How can a nanobody grip a mostly helical surface where greasy side chains lie among charged and polar ones? It has to cover hydrophobic groups without burying polar groups that lack a partner. The target here is a bacterial holo-[acyl-carrier-protein] synthase.

Target sequence: MKIFLGNDICEIERIGEVFSKYGKKFLTRTFTELEIKYCLSNPNLTAQRLAVRFAVKEAVSKALGVGINKLGWDKGINWKDVEVVRGDNGAVKTRLFNKAKAFEEKLGINEWAVSVSHSRTDALATVIGYSSFPS

Starting nanobody: QVQLVESGGGLVQPGGSLRLSCAASRSLSSDSVMGWYRQAPGKERESVASHFPGGYINYADSVKGRFTISRDNAKNTVYLQMNSLKPEDTAVYYCTTGNFLTREHSWGQGTQVTVSS

Folding the sequences together gives this model.
């Protein structure tokens, strides 16, 4: 079985600072509406929840072997092409769209394993893309 | 440590309105998140409305369109205007504030809101 691994560490305070400075602009460029709704539903955990999702998006881009698009680079994926959702048993899952979906299909990935953790200061995400079934 | 004092709670009939106030003991920075939580008997505490840095406002689905959070920095006060009140809005309402960057949070003592015919 071929696997595609990515990980990322995201500083929670940095995410909080970016959100404090740019507000709605940061949220709507980086996160889907479902992600925003969940992260902001508990204001005490908002920065942590945003940092976890940011780290998952970065980790997925690394697993796909590409970067996230920004000024001067458009051959990767966009932030909102990766959506973090809650799965059964409270596990974190991910859904891919648009450019991220195209890379996923090109690599033959049909399943994602996602694990997240955090300290007081940092969020960690690890993702593994793989094929769990012949098609 | 910031001290928070809620006021404006009380008994009101369904369809009525109340305005909650929360006065902070000192000036709050623009990086502060201010909010309201509520806890009904036998239920978990839930976020009702939050005023984030940069002016972003979030409401619980159950109160969207009926409640309005606002902030008066000159008075170090946050308000919750509650309209079209329903019996299910009955709870103790808590004001909270936190420094979004340090994630330090303070809680008020709570004010009772009762919606009953």
């Amino acid at each position: 079985m071929k696997i595609f691994l990515g990980n990322d560490i995201c500083e929670i305070e940095r995410i909080g600072e970016v959100f404090s400075k740019y507000g709605k602009k940061f949220l709507t460029r980086t996160f889907t509406e479902l992600e925003i709704k969940y992260c902001l539903s508990n204001p005490n955990l908002t920065a942590q929840r945003l940092a976890v999702r940011f780290a998952v998006k970065e980790a997925v881009s690394k697993a796909l072997g590409v970067g996230i698009n920004k000024l001067g680079w458009d051959k990767g994926i966009n932030w909102k092409d990766v959506e973090v959702v809650r799965g059964d048993n409270g596990a974190v899952k991910t859904r891919l769209f648009n450019k991220a979906k195209a890379f996923e299909e090109k690599l033959g990935i049909n399943e994602w394993a996602v694990s997240v953790s955090h300290s007081r200061t940092d969020a960690l995400a690890t993702v593994i893309g793989y094929s769990s079934f012949p098609s | 440590q910031v001290q928070l004092v809620e006021s404006g709670g009380g008994l009101v009939q369904p369809g009525g309105s109340l305005r909650l106030s929360c006065a902070a003991s000192r000036s709050l920075s623009s990086d502060s998140v201010m909010g309201w939580y509520r806890q009904a008997p036998g239920k978990e505490r839930e976020s009702v409305a939050s005023h984030f840095p940069g002016g972003y406002i979030n409401y619980a689905d159950s109160v969207k369109g009926r409640f309005t959070i606002s902030r008066d920095n000159a008075k170090n006060t946050v308000y919750l205007q509650m309209n079209s009140l329903k019996p299910e809005d009955t709870a103790v309402y808590y004001c909270t504030t936190g420094n979004f960057l340090t994630r330090e949070h303070s809680w008020g003592q709570g004010t009772q809101v009762t919606v009953s015919s």

The structures are predicted, and every verdict on binding is computed from them, not measured. Numbering is sequential along each chain and follows no antibody scheme. All changes are in the binder, and each mutant is built on the running best and compared with it.

## Mutant 1

In CDR3, F100 rests against target G16, F19, T46 and A47, and R103 hydrogen-bonds to the backbone of target R120. Would F100E+R103E alter binding?

Prediction: Yes, binding is far weaker, and no reliable complex emerges. Putting a charge on a hydrophobic patch and removing a hydrogen-bond donor could each be responsible.

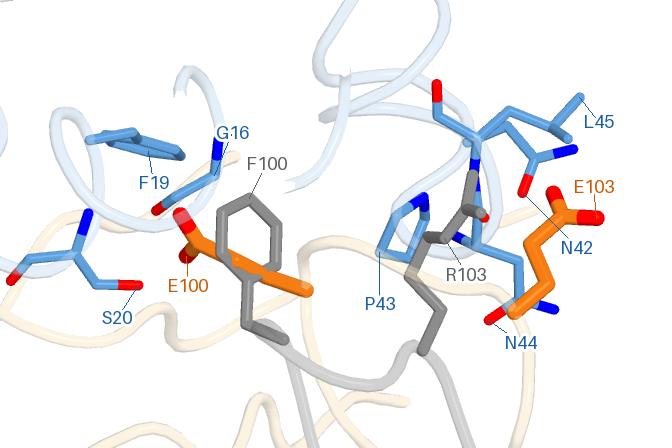
F100E+R103E overlaid on the earlier pose near target G16, F19 and P43, with old side chains gray, new ones orange and target residues blue. Dashes in these pictures mark polar contacts in a single prediction; the text counts only contacts that most of the models share.

## Mutant 2

Y56 in CDR2 covers target F19, K24, L27 and L40, while F100 meets F19 and its neighbours. What would Y56D+F100W do to complex formation?

Prediction: It is strongly disfavoured, with no dependable placement of the binder. Aspartate probably suits the greasy surface poorly, and tryptophan may be too bulky.

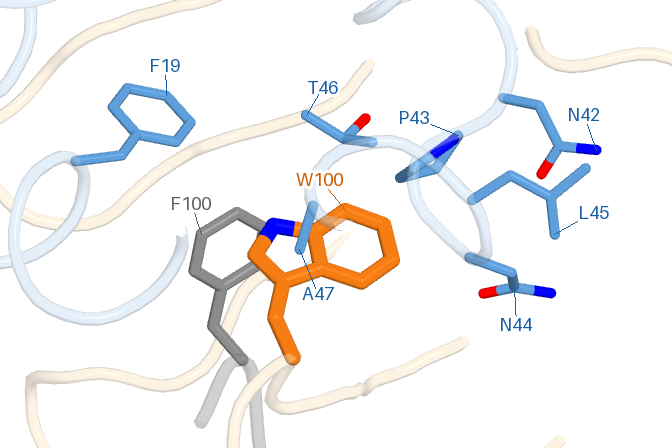
F100W overlaid on the earlier pose near target F19, P43 and T46.

## Mutant 3

V33 in CDR1 grazes target P43, and F52 in CDR2 contacts target F19, L40, P43 and T46. Would binding suffer with V33F+F52Y?

Prediction: Yes, it suffers. F33 settles against P43, and Y52 adds hydrogen bonds to T46 and the L40 backbone, but binder S50 loses touch with P43. Crowding, or the cost of burying a hydroxyl, may outweigh the new bonds.

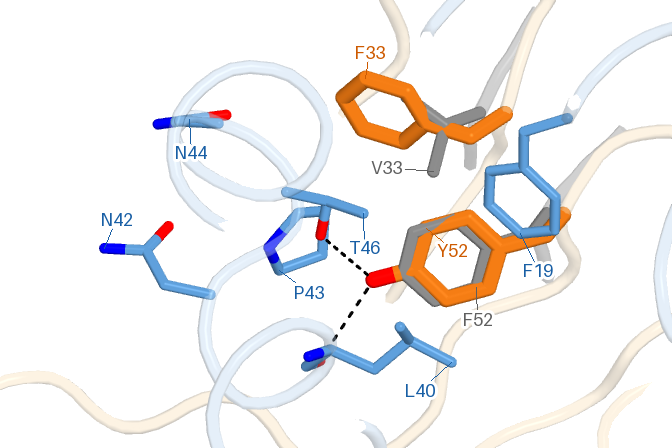
V33F+F52Y beside target F19, L40, P43 and T46.

## Mutant 4

S50 in CDR2 lies against target P43. Would S50V make the binder better?

Prediction: Probably not; it looks worse. Valine still touches P43, but binder Y37, in the framework, loses its hydrogen bond to target N42. The branched side chain may disturb a close fit.

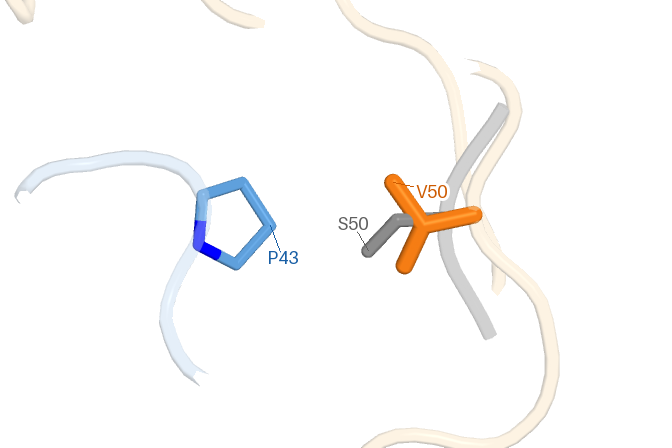
S50V beside target P43.

## Mutant 5

F52 spans target F19, L40, P43 and T46, and H105 in CDR3 touches and hydrogen-bonds to target N44. Should F52I+H105G go into affinity maturation?

Prediction: No; it seems to undermine binding severely. I52 meets F19, G23 and L40 but misses P43 and T46, and G105 makes no lasting contact. The binder repositions, breaking the salt bridge between its D61 and target K37. Both smaller side chains plausibly remove support.

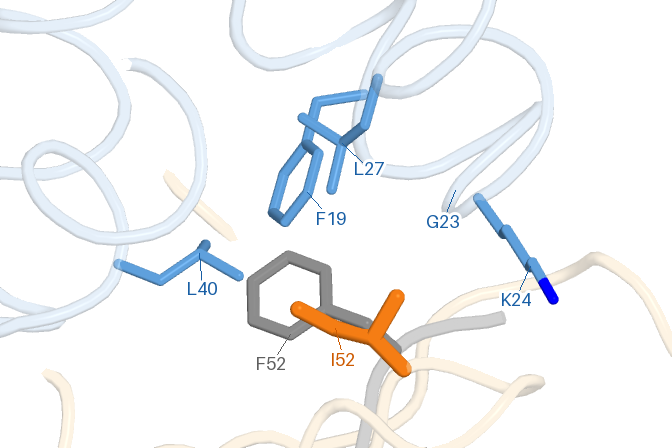
F52I near target F19, G23 and L40, with the old binder superposed on the new pose.

## Mutant 6

N58 in CDR2 touches target L40 and hydrogen-bonds to its backbone. Does N58Y leave affinity unchanged?

Prediction: No, computed affinity rises. Tyrosine gives up the hydrogen bond but covers L40 and S41, and binder Y56 gains target I36. A broad ring seems worth more here than the polar contact. N58Y joins the running best.

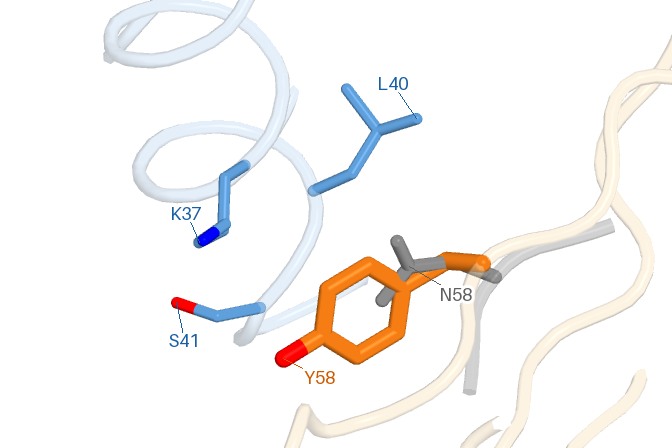
N58Y beside target K37, L40 and S41.

## Mutant 7

F52 still spans target F19, L40, P43 and T46, and Y56 now covers target K24, L27, I36 and L40. Would F52V+Y56W bind any differently?

Prediction: Yes, far more weakly, with no trustworthy arrangement of the two chains. Valine probably leaves a gap that a larger ring nearby cannot fill, though tryptophan may itself fit badly.

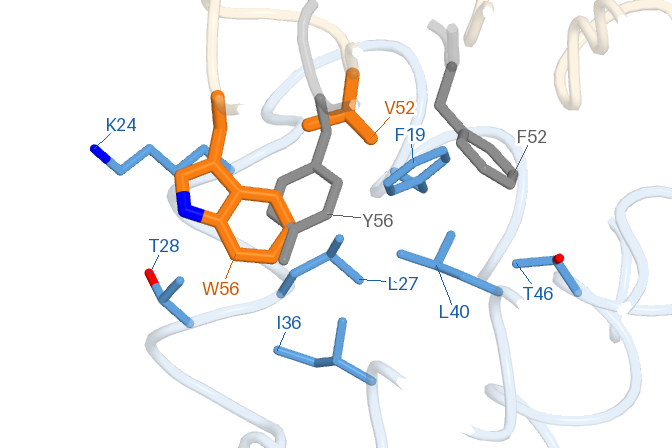
F52V+Y56W near target F19, L27, I36 and L40.

## Mutant 8

Y58 lies over target L40 and S41. How would Y58W affect complex formation?

Prediction: It is essentially unaffected. Tryptophan keeps both contacts and hydrogen-bonds to the backbone of target K37. Either ring apparently covers enough surface, and Y58 stays.

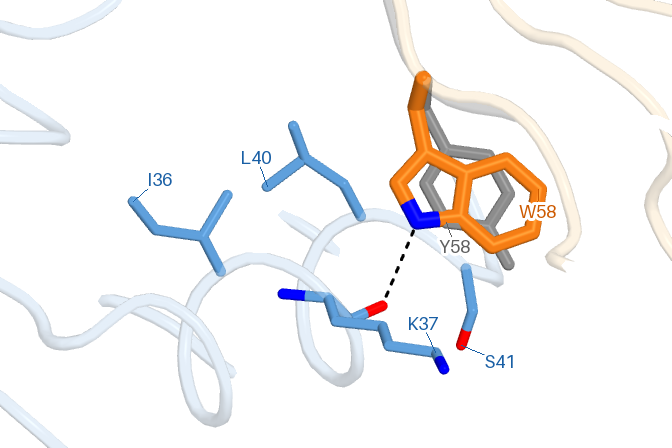
Y58W beside target K37, L40 and S41.

## Mutant 9

G54 in CDR2 only brushes target S20 and G23, and G98 in CDR3 has no consistent partner. If G54Q+G98V were made, would binding suffer?

Prediction: No, it improves. Q54 hydrogen-bonds to the S20 backbone and lies along target K21 and G23, while V98 meets target P43 and N44. Both appear to fill unused space, though their shares of the gain are unknown. Both are carried forward.

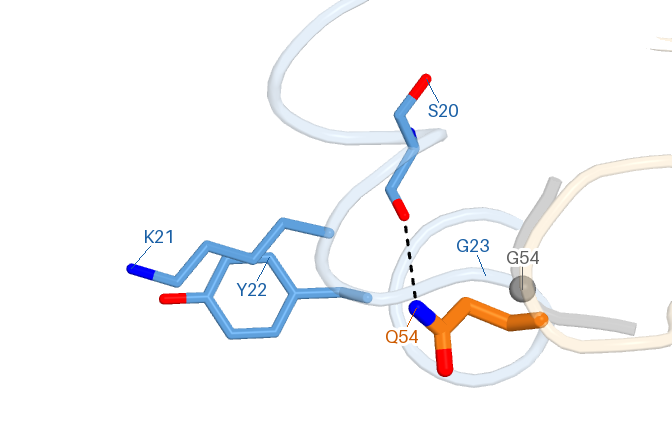
G54Q beside target S20, K21 and G23.

## Mutant 10

D31 in CDR1 touches and hydrogen-bonds to target S20, and Q54 bonds to that residue's backbone. Would D31T+Q54T improve the binder?

Prediction: Probably not; it looks worse. T31 scarcely reaches S20, and T54 contacts target F19, S20 and G23 without a hydrogen bond. Losing both bonds is a likely cause, although packing also loosens at binder Y37 and P53.

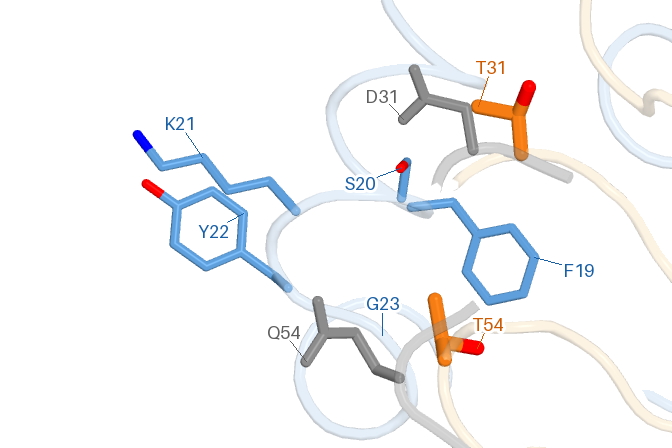
D31T+Q54T near target F19, S20 and G23.

## Mutant 11

In CDR3, F100 now contacts target G16, F19 and T46, and L101 touches target E17. Does F100L+L101V belong in affinity maturation?

Prediction: Yes; it seems to boost binding. L100 keeps all three contacts, and V101 reaches target E13 as well as E17. Binder R103 and H105 gain packing against target I12 and N44, respectively. Smaller side chains may let the loop seat more closely. The pair enters the running best.

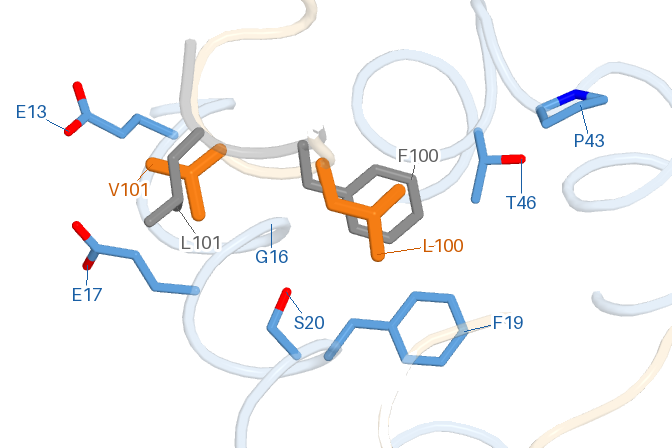
F100L+L101V near target E13, G16, E17, F19 and T46.

## Mutant 12

D31 both touches target S20 and hydrogen-bonds to it. Does D31S leave affinity intact?

Prediction: Yes, modelled affinity holds. Serine loses some packing but keeps the hydrogen bond, suggesting that the negative charge is dispensable. D31 is retained.

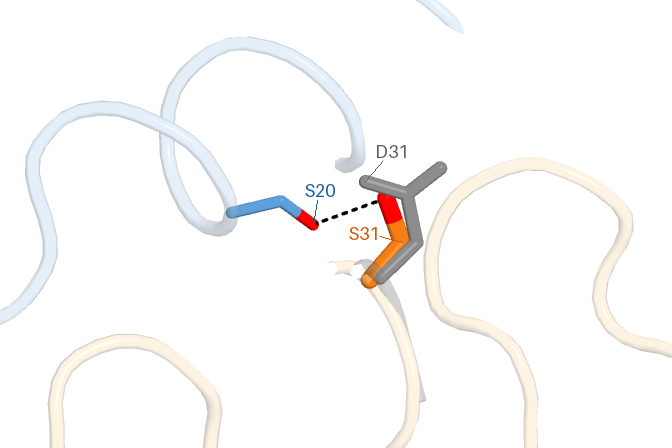
D31S beside target S20.

## Mutant 13

Y58 covers target L40 and S41, and H105 rests against target N44. Would Y58R+H105N change binding?

Prediction: Yes, it becomes far weaker, and the complex is too uncertain to read contacts from. Arginine would put positive charge near target K37, which may be unfavourable, but the lost ring at 105 could also matter.

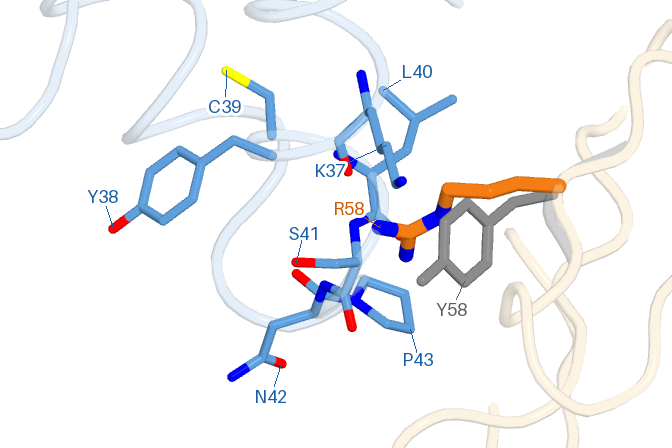
Y58R overlaid on the earlier pose near target K37, L40 and S41.

## Mutant 14

F52 and Y58 share target L40, with F52 also reaching F19, P43 and T46, and Y58 reaching S41. What follows for complex formation from F52L+Y58H?

Prediction: It is disfavoured. L52 retains only F19 and L40, H58 retains only L40, and binder Y56 loses target I36. Reduced coverage is the likely cost, with neither change isolated.

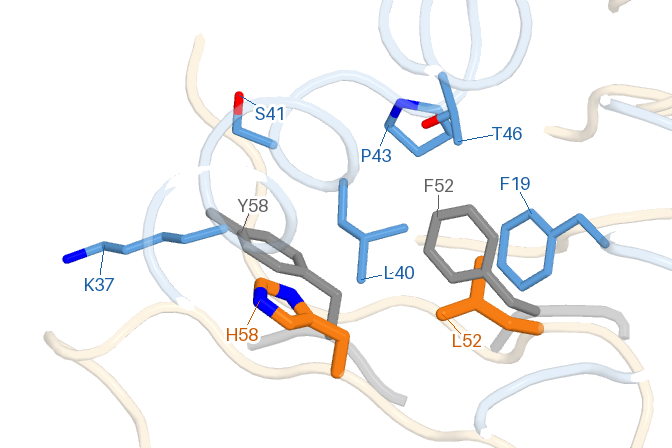
F52L+Y58H near target F19, L40, S41 and P43.

## Mutant 15

L100 contacts target G16, F19 and T46, while R103 leans on target I12 and bonds to the target's R120 backbone. Would L100F+R103Y hurt binding?

Prediction: Yes, greatly. F100 touches the same residues, and Y103 trades the R120 bond for packing and backbone hydrogen bonds at target I12 and E13. Binder D31 loses its bond to target S20, and V101 loses E13. Two rings may keep CDR3 from seating well.

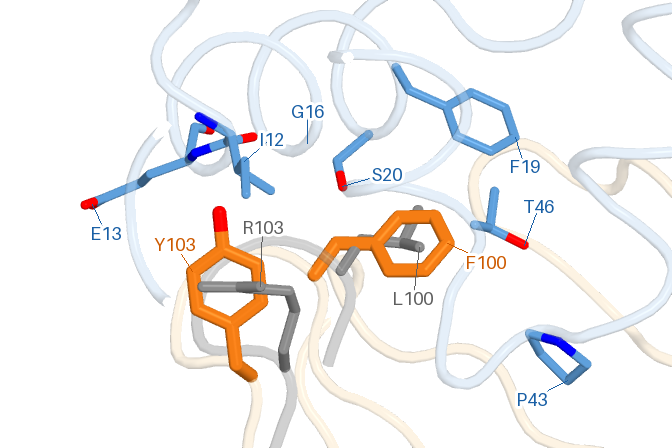
L100F+R103Y near target I12, E13, G16 and F19.

## Mutant 16

Y58 sits on target L40 and S41, and H105 on target N44. Would Y58F+H105Y give a better binder?

Prediction: Probably not; it looks unchanged. F58 keeps its contacts and adds target K37, while Y105 still meets N44. Barring offsetting effects, the hydroxyl at 58 seems unnecessary. Neither change is kept.

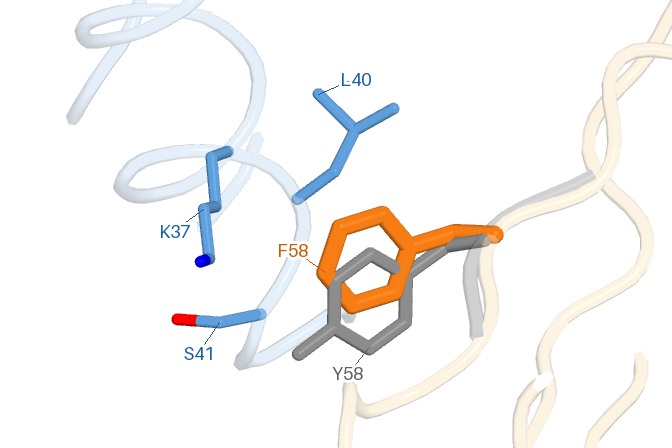
Y58F beside target K37, L40 and S41.

## Mutant 17

D31 hydrogen-bonds to target S20, and R103 contacts target I12 and the R120 backbone. Should D31N+R103Y go into affinity maturation?

Prediction: No; it seems to weaken binding. N31 preserves the S20 contacts, but Y103 keeps only I12. Binder L100 loses target G16, and H105 loses target N44. Since position 31 behaves as before, replacing the arginine is the likelier cause.

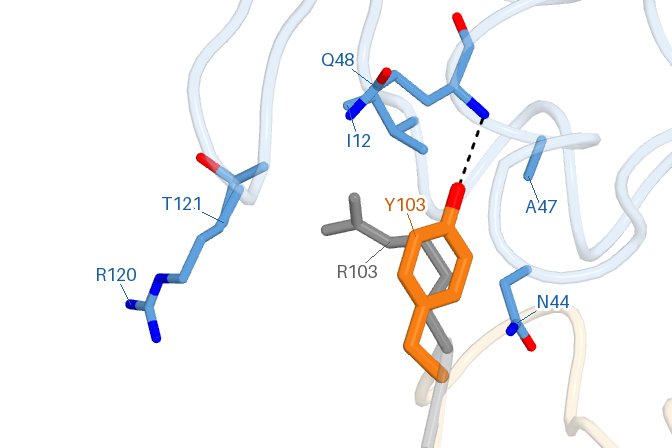
R103Y near target I12, R120 and T121.

## What the target wants

The best design overall is mutant 11, which carries G54Q+N58Y+G98V+F100L+L101V. It has a confidently modelled interface and is predicted to bind far better than the starting nanobody.

Final sequence: QVQLVESGGGLVQPGGSLRLSCAASRSLSSDSVMGWYRQAPGKERESVASHFPQGYIYYADSVKGRFTISRDNAKNTVYLQMNSLKPEDTAVYYCTTVNLVTREHSWGQGTQVTVSS

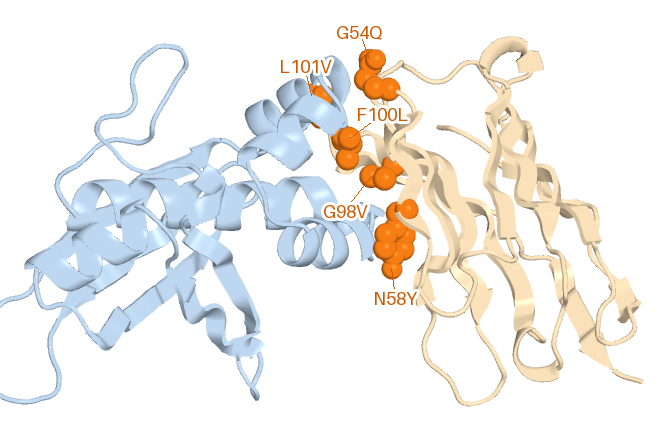
The whole final complex, with the target pale blue, the binder pale orange and side chains that differ from the start as orange spheres.

The predictions favour hydrophobic cover over target F19, L27, I36, L40 and P43. Binder F52 and Y56 supply much of it, and every mutant replacing either fares worse, though always alongside another change. Position 58 suits a large aromatic, whether tyrosine, tryptophan or phenylalanine. In CDR3, the compact set of V98, L100 and V101 is favoured, with histidine or tyrosine at 105 against target N44.

Around this core, the modelled interface relies on polar contacts: position 31 and Q54 with target S20, Y37 with target N42, D61 with target K37, and R103 with the target's R120 backbone. Aspartate and serine serve equally at 31.

The predictions argue against valine at 50 and, from paired changes only, against smaller side chains at 52, charges at 56, 58 or 100, threonines at 31 and 54, and loss of R103. Extra hydrogen bonds alone do not ensure better predicted binding; close-fitting cover that preserves the existing polar contacts is the safer choice.